A minibinder for an EF-hand domain-containing protein

Target, from Boreoeutheria (possibly one domain of the protein): MDHSNIVSMFEMMDTSNKGTISFVQYREGLKTLGLLNEDEVLKDDGHAITLEKFRAEVCIRPASPQAFARKF

Starting binder, 93 residues: GRYRRVIRAVDRIIRQARRARISASDRRAVIRLGRRIKRQARRVMRAGSEARREKKLIQLKFLISMLALRLWVLGAAPSPDKILDRFARILNN

In silico complex, binder last:
């Protein structure tokens, strides 16, 4: 995943330009990118999700072309 | 064909955004993204090789995913999946 695309997706969810997104937005963003398995449960530590955390998670997770393919 | 149906589906979304009770900046963002998707769909239609078409299709799917997330955050859909399923049906048929 291109770094600029990751930043664009974060910004698309961060409509108030707070620099953070909610846990729900984070989960749906990973799911939409095909980086969250159907049975996977993310732990919500109560902290808002920064761009740095979102980018780090996107970069370390294995891309799932099948998740895109199954949708598309 | 299918890419023209993507364009028509995006045009419907743009029309809805013009009427929606959302901020002017949110409306402009949805319309701009919609226009990007239409341009990318046309690039897929014009691709001169299978390899070039595949690269352009990957980018088209990414842009549609961004639109789905934006519409969900704005309250226009109950989940990004609702939007993605609509476009998936078009692109897979």
């Amino acid at each position: 995943m291109d770094h600029s695309n990751i930043v664009s997706m974060f910004e698309m969810m961060d409509t108030s330009n707070k620099g953070t997104i909610s846990f729900v937005q984070y989960r749906e963003g990973l799911k939409t990118l095909g980086l969250l398995n159907e049975d996977e449960v993310l732990k919500d530590d109560g902290h808002a999700i920064t761009l740095e955390k979102f980018r780090a998670e996107v970069c370390i997770r294995p891309a799932s072309p099948q998740a895109f393919a199954r949708k598309f | 064909g299918r890419y023209r149906r993507v364009i028509r589906a995006v045009d419907r979304i743009i029309r809805q955004a013009r009427r929606a009770r959302i901020s002017a900046s949110d409306r402009r963002a949805v319309i701009r993204l919609g226009r990007r998707i239409k341009r990318q769909a046309r690039r897929v239609m014009r691709a001169g090789s299978e390899a070039r078409r595949e690269k352009k299709l990957i980018q088209l799917k990414f842009l549609i995913s961004m639109l789905a997330l934006r519409l969900w955050v704005l309250g226009a859909a109950p989940s990004p999946d609702k939007i993605l399923d609509r476009f998936a049906r078009i692109l897979n048929n």

The site on the target comprises helical residues N5, I6, S8, M9, E11, M12, M13, V24, Q25, E28, G29, T32 and L33, and loop residues D2, T15, F68, A69 and F72. All structures and binding effects here, however plausible, are predictions and not measurements.

Mutations are in the binder. Each mutant is compared with the parent, the best design so far, and replaces it only by ranking better. The starting design has no reliable placement on the target, so its residues have no assignable contacts.

The first mutant carries L69F, in binder helix 3. Its predicted effect is negative. The binder remains unplaced, leaving no contacts to explain the drop.

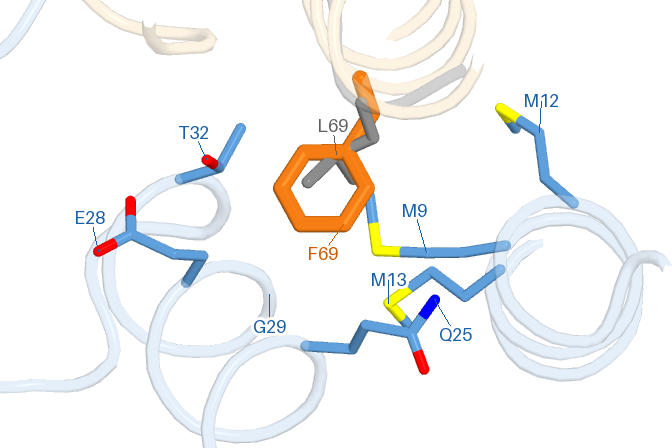
L69F near target M9, M12, M13 and T32, with the old side chain gray, the new one orange and target residues blue. Only one of the repeated predictions is pictured each time, with dashes for its possible hydrogen bonds; only those that persist from model to model count as bonds in the text.

F62W enlarges an aromatic ring in helix 3, while P80R puts a positive charge in helix 4. The pair is predicted to be tolerated, ranking about level with the parent. The pose is still uncertain.

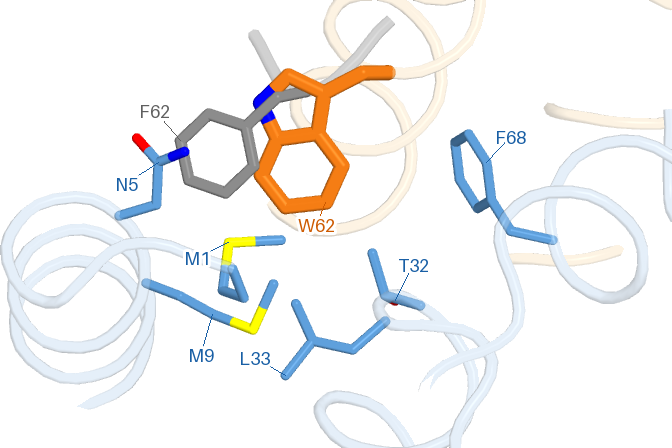
F62W with target N5, M9, L33 and F68.

L69N exchanges the helix 3 leucine for a polar amide. This mutant ranks worse, again without a dependable pose. Neither a ring nor an amide improves on leucine, though no contacts show why.

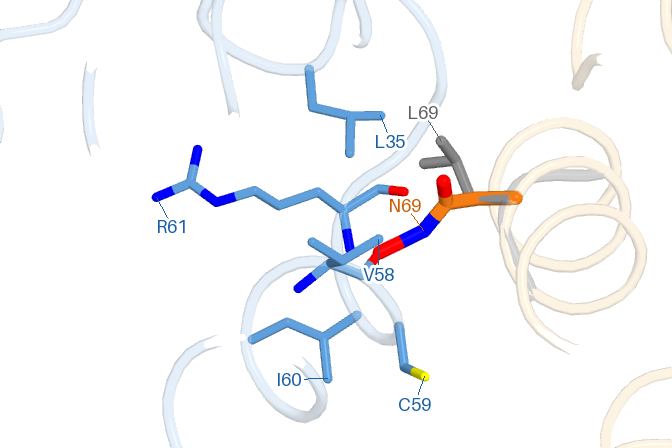
L69N with target L35, V58, C59, I60 and R61, the old binder laid onto the new pose.

F62Y adds a hydroxyl and W72F shrinks a ring, both in helix 3. Together they are predicted to diminish binding. The complex stays undefined, and the two effects cannot be separated.

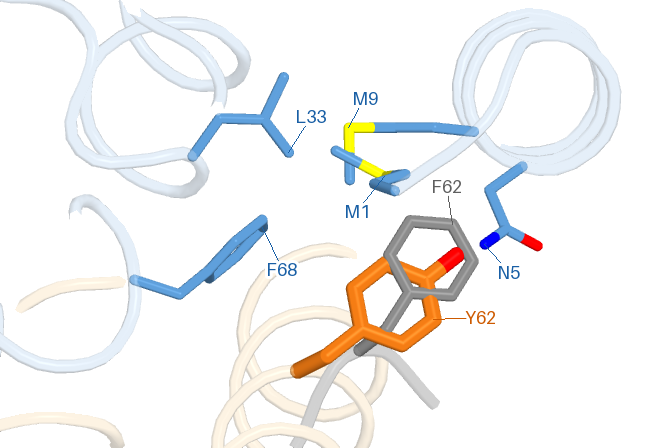
F62Y with target N5, M9, L33 and F68.

S25R in helix 2 and L84K in helix 4 each introduce a long, positively charged side chain. The predicted effect is strongly positive, and this mutant becomes the parent. A defined interface appears, with binder K84 lying against target F72, presumably through its hydrocarbon stem. Binder R25 has no consistent partner, and which mutation settles the pose is unclear.

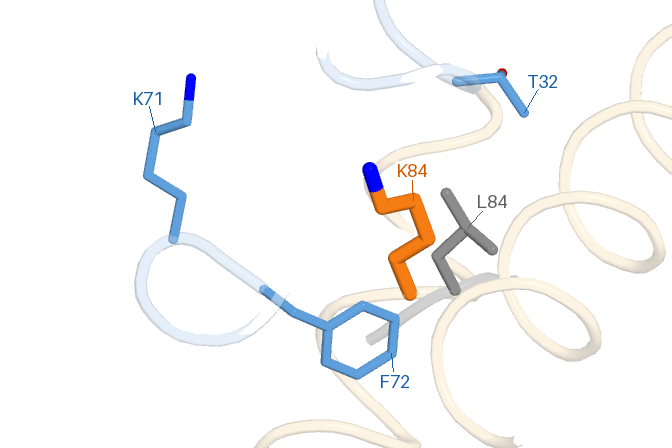
L84K with target T32, K71 and F72.

I58G removes a side chain that rests on target P65 and A69, and K84L restores leucine where lysine meets target F72. The mutant ranks far worse and loses its defined pose. Glycine gives up packing and tends to destabilize helices, a plausible cause, although the reversion may contribute.

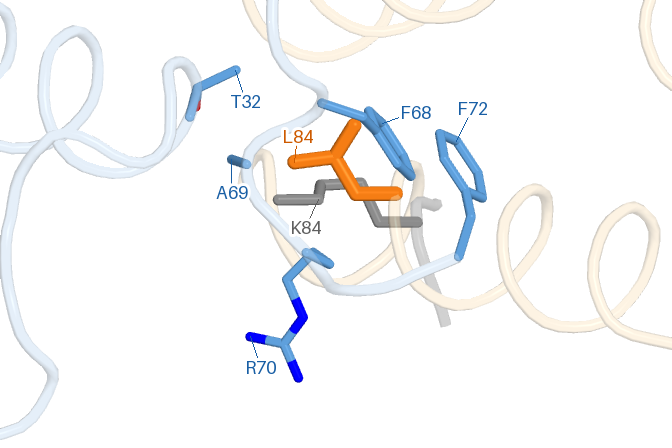
K84L with target T32, F68, A69 and F72.

I64V shortens a residue touching target F72, and S65R replaces a serine that only grazes target T32, F68 and F72. The combination is predicted to be damaging. Binder V64 still reaches F72, and R65 lies against target T32 and hydrogen bonds to its backbone. However, binder I58, K61 and F62 lose their contacts with target P65, F68 and N5, respectively. A new hydrogen bond apparently cannot offset disturbed packing along the helix.

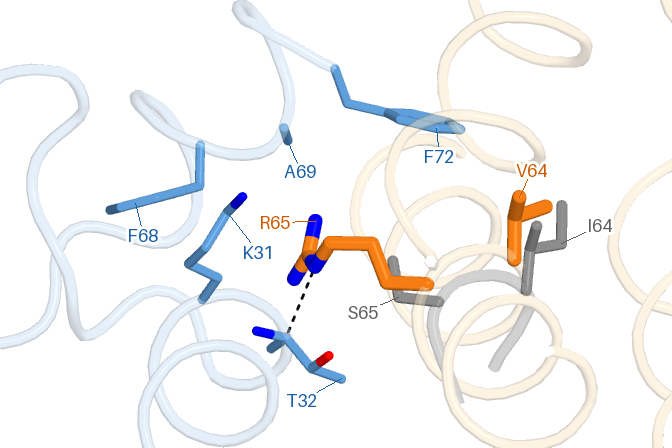
S65R and I64V with target T32, F68, A69 and F72.

K61E and L69E make two helix 3 positions acidic. In the parent, K61 lies against target F68, A69 and F72 and hydrogen bonds to the A69 backbone, while binder L69 contacts target M9, M12, M13, E28 and T32. Binding is predicted to diminish sharply, and no reliable pose remains. Glutamate cannot donate lysine's hydrogen bond, and at 69 it would put a charge among methionines and near another glutamate, so either change could be costly.

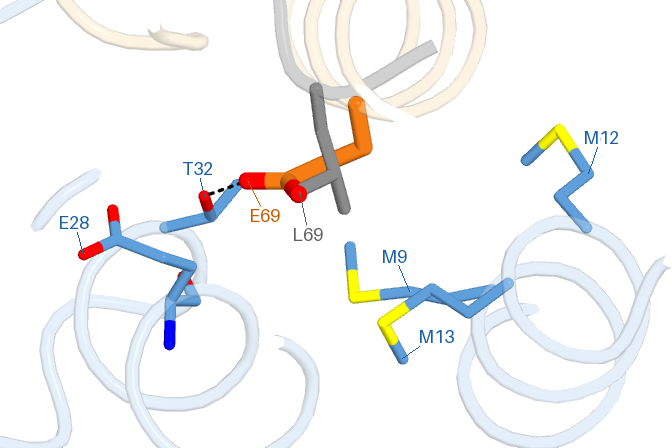
L69E with target M9, M12, M13, E28 and T32.

E54R reverses the charge of a residue that brushes target Q66, and S65N enlarges the serine near target T32, F68 and F72. The predicted effect is strongly negative, with the placement now uncertain. Such light contacts explain little, though position 65 may lack room for more than serine.

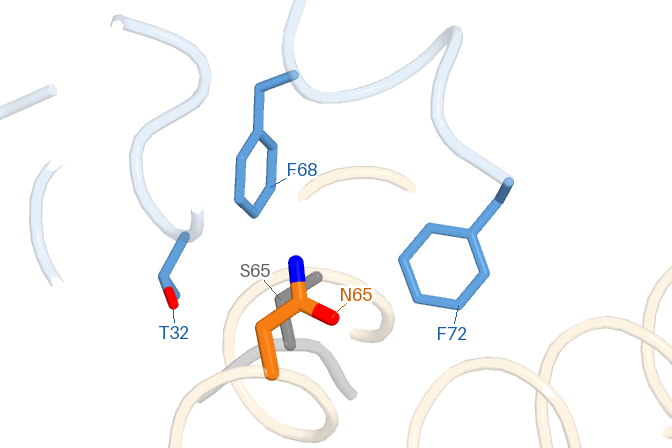
S65N with target T32, F68 and F72.

The next mutant combines E54S, L69I and N92F. Binder E54 and N92 only skim target Q66 and F72, respectively, whereas L69 sits on the methionine patch. It ranks much worse and has no settled pose. Isoleucine branches closer to the backbone than leucine and may fit the patch poorly, but the other mutations could also be responsible.

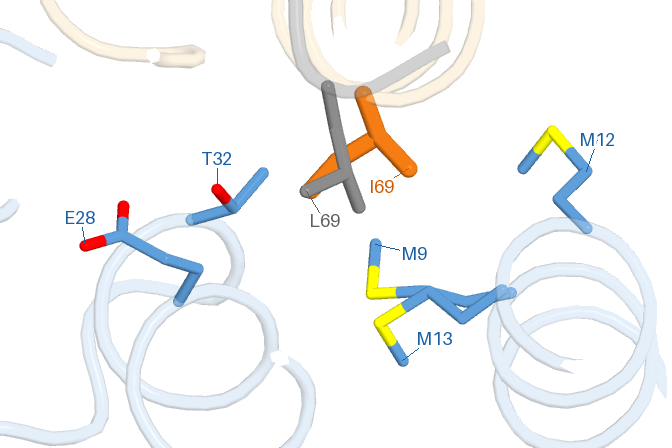
L69I with target M9, M12, M13, E28 and T32.

A29V, D81S and K84L come together. Binder A29 has no regular partner, D81 forms a salt bridge with target K31, and K84 touches target F72. The set is predicted to be advantageous, and all three mutations pass into the new parent. Binder V29 now packs against target M12, L84 keeps the F72 contact, and S81 only grazes K31. Binder F62 gains target M9, M66 gains target S8, and K61 adds a hydrogen bond to the target F72 backbone, although binder L69 leaves target M12 and E28. Broader nonpolar packing may outweigh the lost salt bridge. Lysine at 84 is evidently not required for a defined pose in this background.

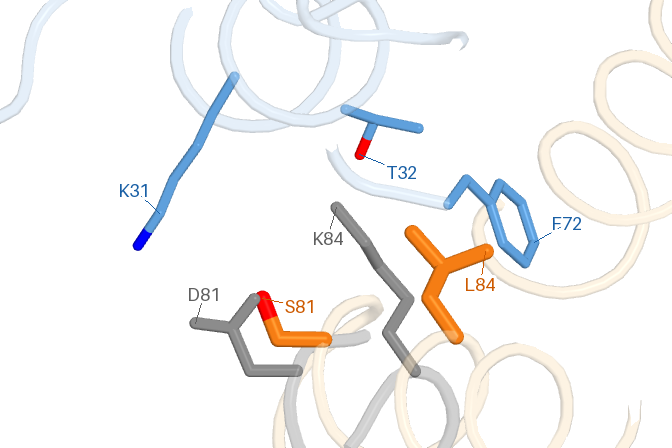
K84L and D81S with target K31, T32 and F72.

S81N and L84F enlarge the helix 4 residues beside target K31 and F72, respectively. They are predicted to be very damaging. Binder F84 touches both target T32 and F72, but N81 has no lasting contact, and binder K61 loses its hydrogen bond to F72. The rigid ring may crowd a spot that accommodates the more flexible leucine or lysine.

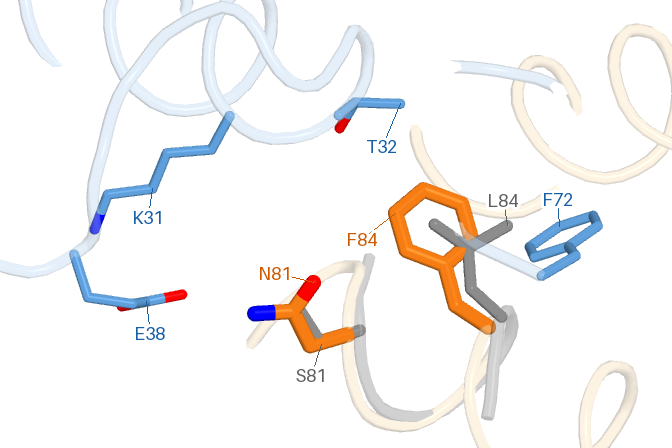
L84F and S81N with target K31, T32 and F72.

Q59L, F62V and S65L all fall in helix 3. Binder Q59 lightly touches target N5, F62 rests on target N5 and M9, and S65 skims target M9, T32, F68 and F72. The mutant ranks far worse, and its position on the target is unresolved. Valine lacks the ring's reach and leucine may overfill position 65, so hydrophobicity alone seems insufficient.

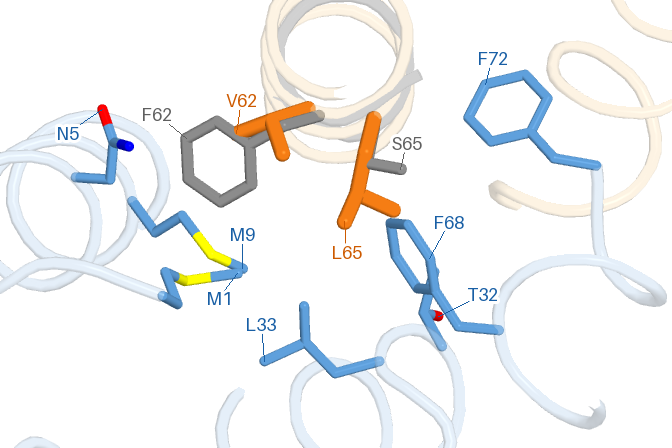
F62V and S65L with target N5, M9, T32, F68 and F72.

D26L alters a helix 2 residue at the fringe of target T15, and M66T replaces a methionine spanning target S8, M9 and M12. The pair is predicted to diminish binding greatly, and the pose becomes unreliable. Short, branched threonine probably cannot cover the same surface, though D26L may share the cost.

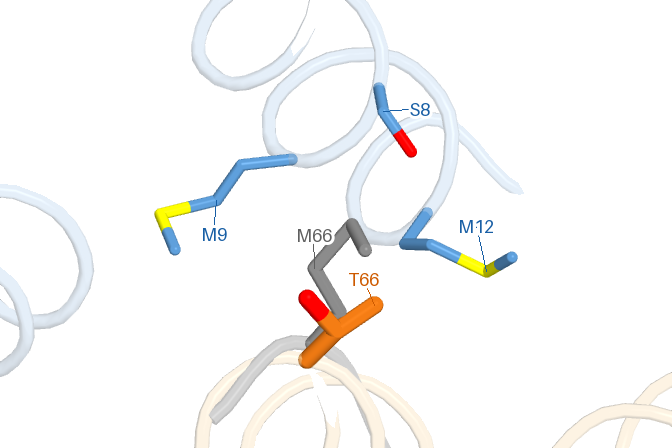
M66T with target S8, M9 and M12.

K61R changes the lysine that lies along target F68 and F72 and hydrogen bonds to the backbone of target A69 and F72. With it comes P80K, at a proline touching target E28. The predicted effect is strongly negative. Binder K80 gains a salt bridge to E28 and a hydrogen bond to target T32, but R61 keeps only the F68 contact, and binder I64 loses target F72. Arginine's broad tip may not fit where lysine's amine does, and the new polar pairs fail to compensate.

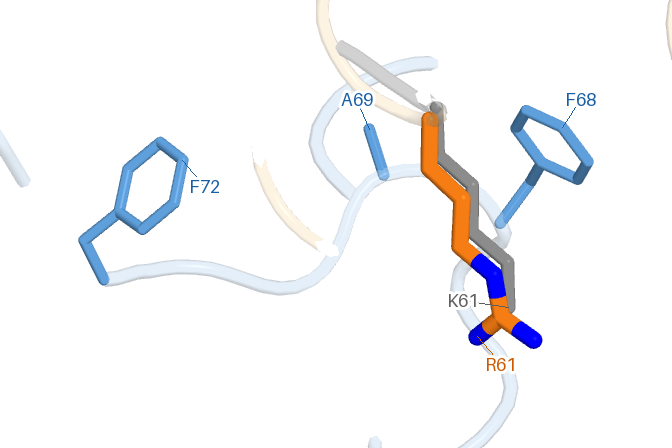
K61R with target F68, A69 and F72.

I58V, F62Q and R70M are combined next. Binder I58 brushes target F68, and F62 covers target N5 and M9. Binder R70 lies on target M12 and T15 and hydrogen bonds to the backbone of target E11 and M12. The mutant ranks much worse. V58 has no steady partner, Q62 touches only target M1, and M70 retains just the packing on M12. Binder K61 also loses its backbone hydrogen bonds. Despite some new contacts, including one from binder R25 to the target E11 backbone, the interface seems to suffer from losing both a ring and hydrogen bond donors.

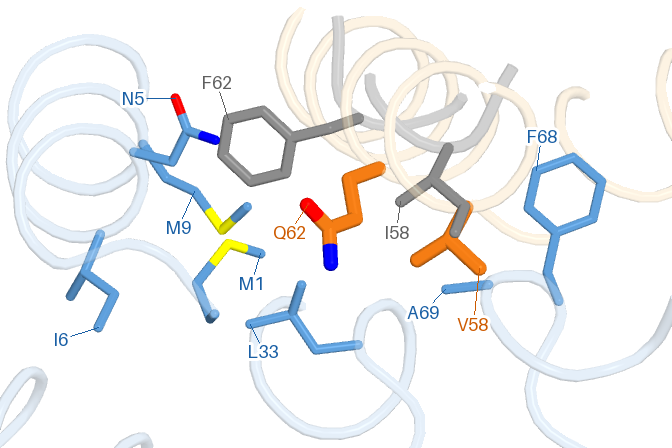
F62Q and I58V with target M1, N5, M9 and F68.

P80Y and A88I add bulk to helix 4, where the proline meets target E28 and the alanine meets target F72. This is predicted to be highly damaging, and no trustworthy pose is left. Both small residues already reach the target, so larger ones may push the helix away.

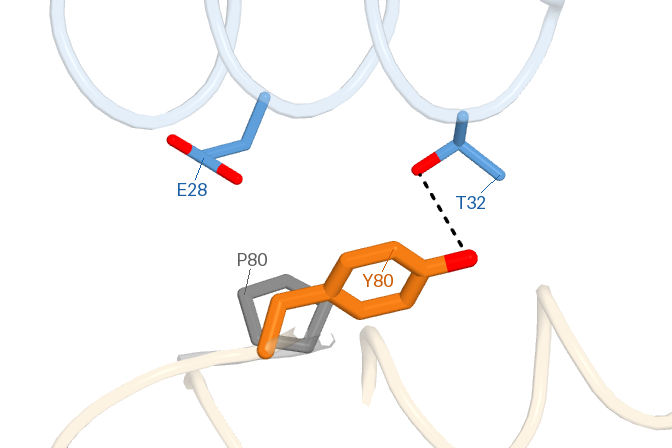
P80Y with target E28 and T32.

R70K, on its own, keeps the charge of the arginine that engages target E11, M12 and T15. It is predicted to diminish binding. Binder K70 preserves the packing and backbone hydrogen bond at M12 but loses E11 and T15, and binder K61 loses its bond to target F72. Arginine's wider guanidinium group probably bridges backbone carbonyls that lysine cannot span.

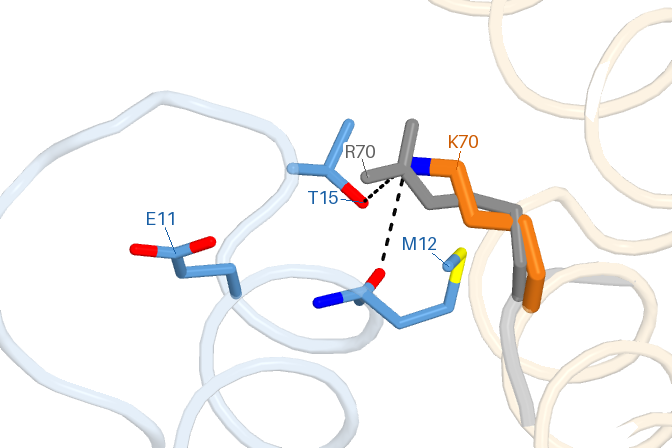
R70K with target E11, M12 and T15.

F62Y, this time alone, adds a hydroxyl to the ring on target N5 and M9. It is predicted to boost binding and becomes the parent. Binder Y62 keeps both contacts and extends to target D2 and F68, while binder M66 gains target N5 and L84 gains target T32. Tyrosine plausibly suits a spot that is nonpolar with a polar rim. The earlier drop with F62Y may therefore reflect W72F or the different parent.

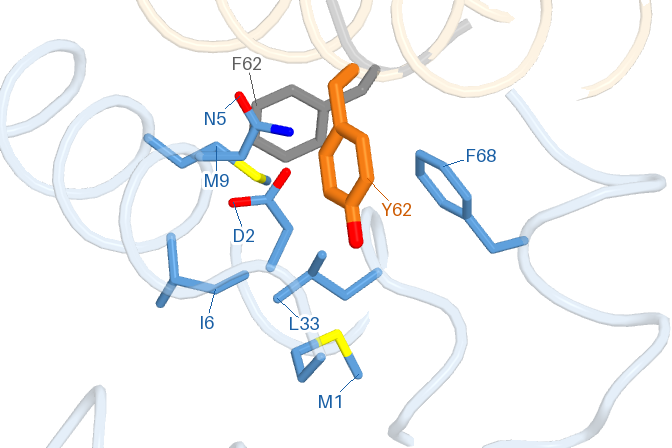
F62Y with target D2, N5, M9 and F68.

This last parent is the best design overall. It carries S25R, A29V, F62Y and D81S, ranks far better than the start, and has a confidently predicted interface.

Final sequence: GRYRRVIRAVDRIIRQARRARISARDRRVVIRLGRRIKRQARRVMRAGSEARREKKLIQLKYLISMLALRLWVLGAAPSPSKILDRFARILNN

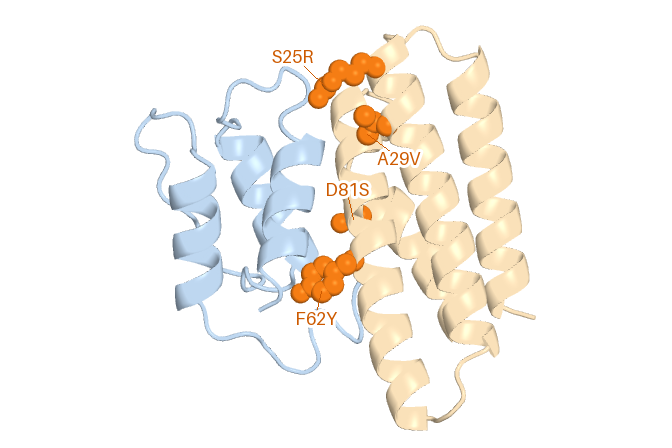
The final complex, with the target pale blue, the binder pale orange and side chains that differ from the start as orange spheres.

Against this target, the predictions favor nonpolar coverage of the methionine patch, M9, M12 and M13. Binder helix 3 supplies most of it through Y62, M66, L69 and V73, with binder V29 and L33 joining from helix 2. Binder W72 rests on target V24, Q25 and E28, while binder I64, L84, F87 and A88 gather around target F72. Two basic binder residues combine packing with hydrogen bonds to the target backbone: K61 at target A69, and R70 at target E11 and M12. Binder R25 and Q59 add hydrogen bonds to the target T15 backbone and target N5, respectively.

The clearest predicted preferences, from single mutations, are tyrosine at binder position 62, leucine at 69 and arginine at 70. Combined mutations suggest, less firmly, keeping lysine at 61, methionine at 66 and small residues at 65, 80 and 88. They also argue against acidic residues at 61 and 69, a ring at 84, and new polar contacts that come at the expense of existing packing.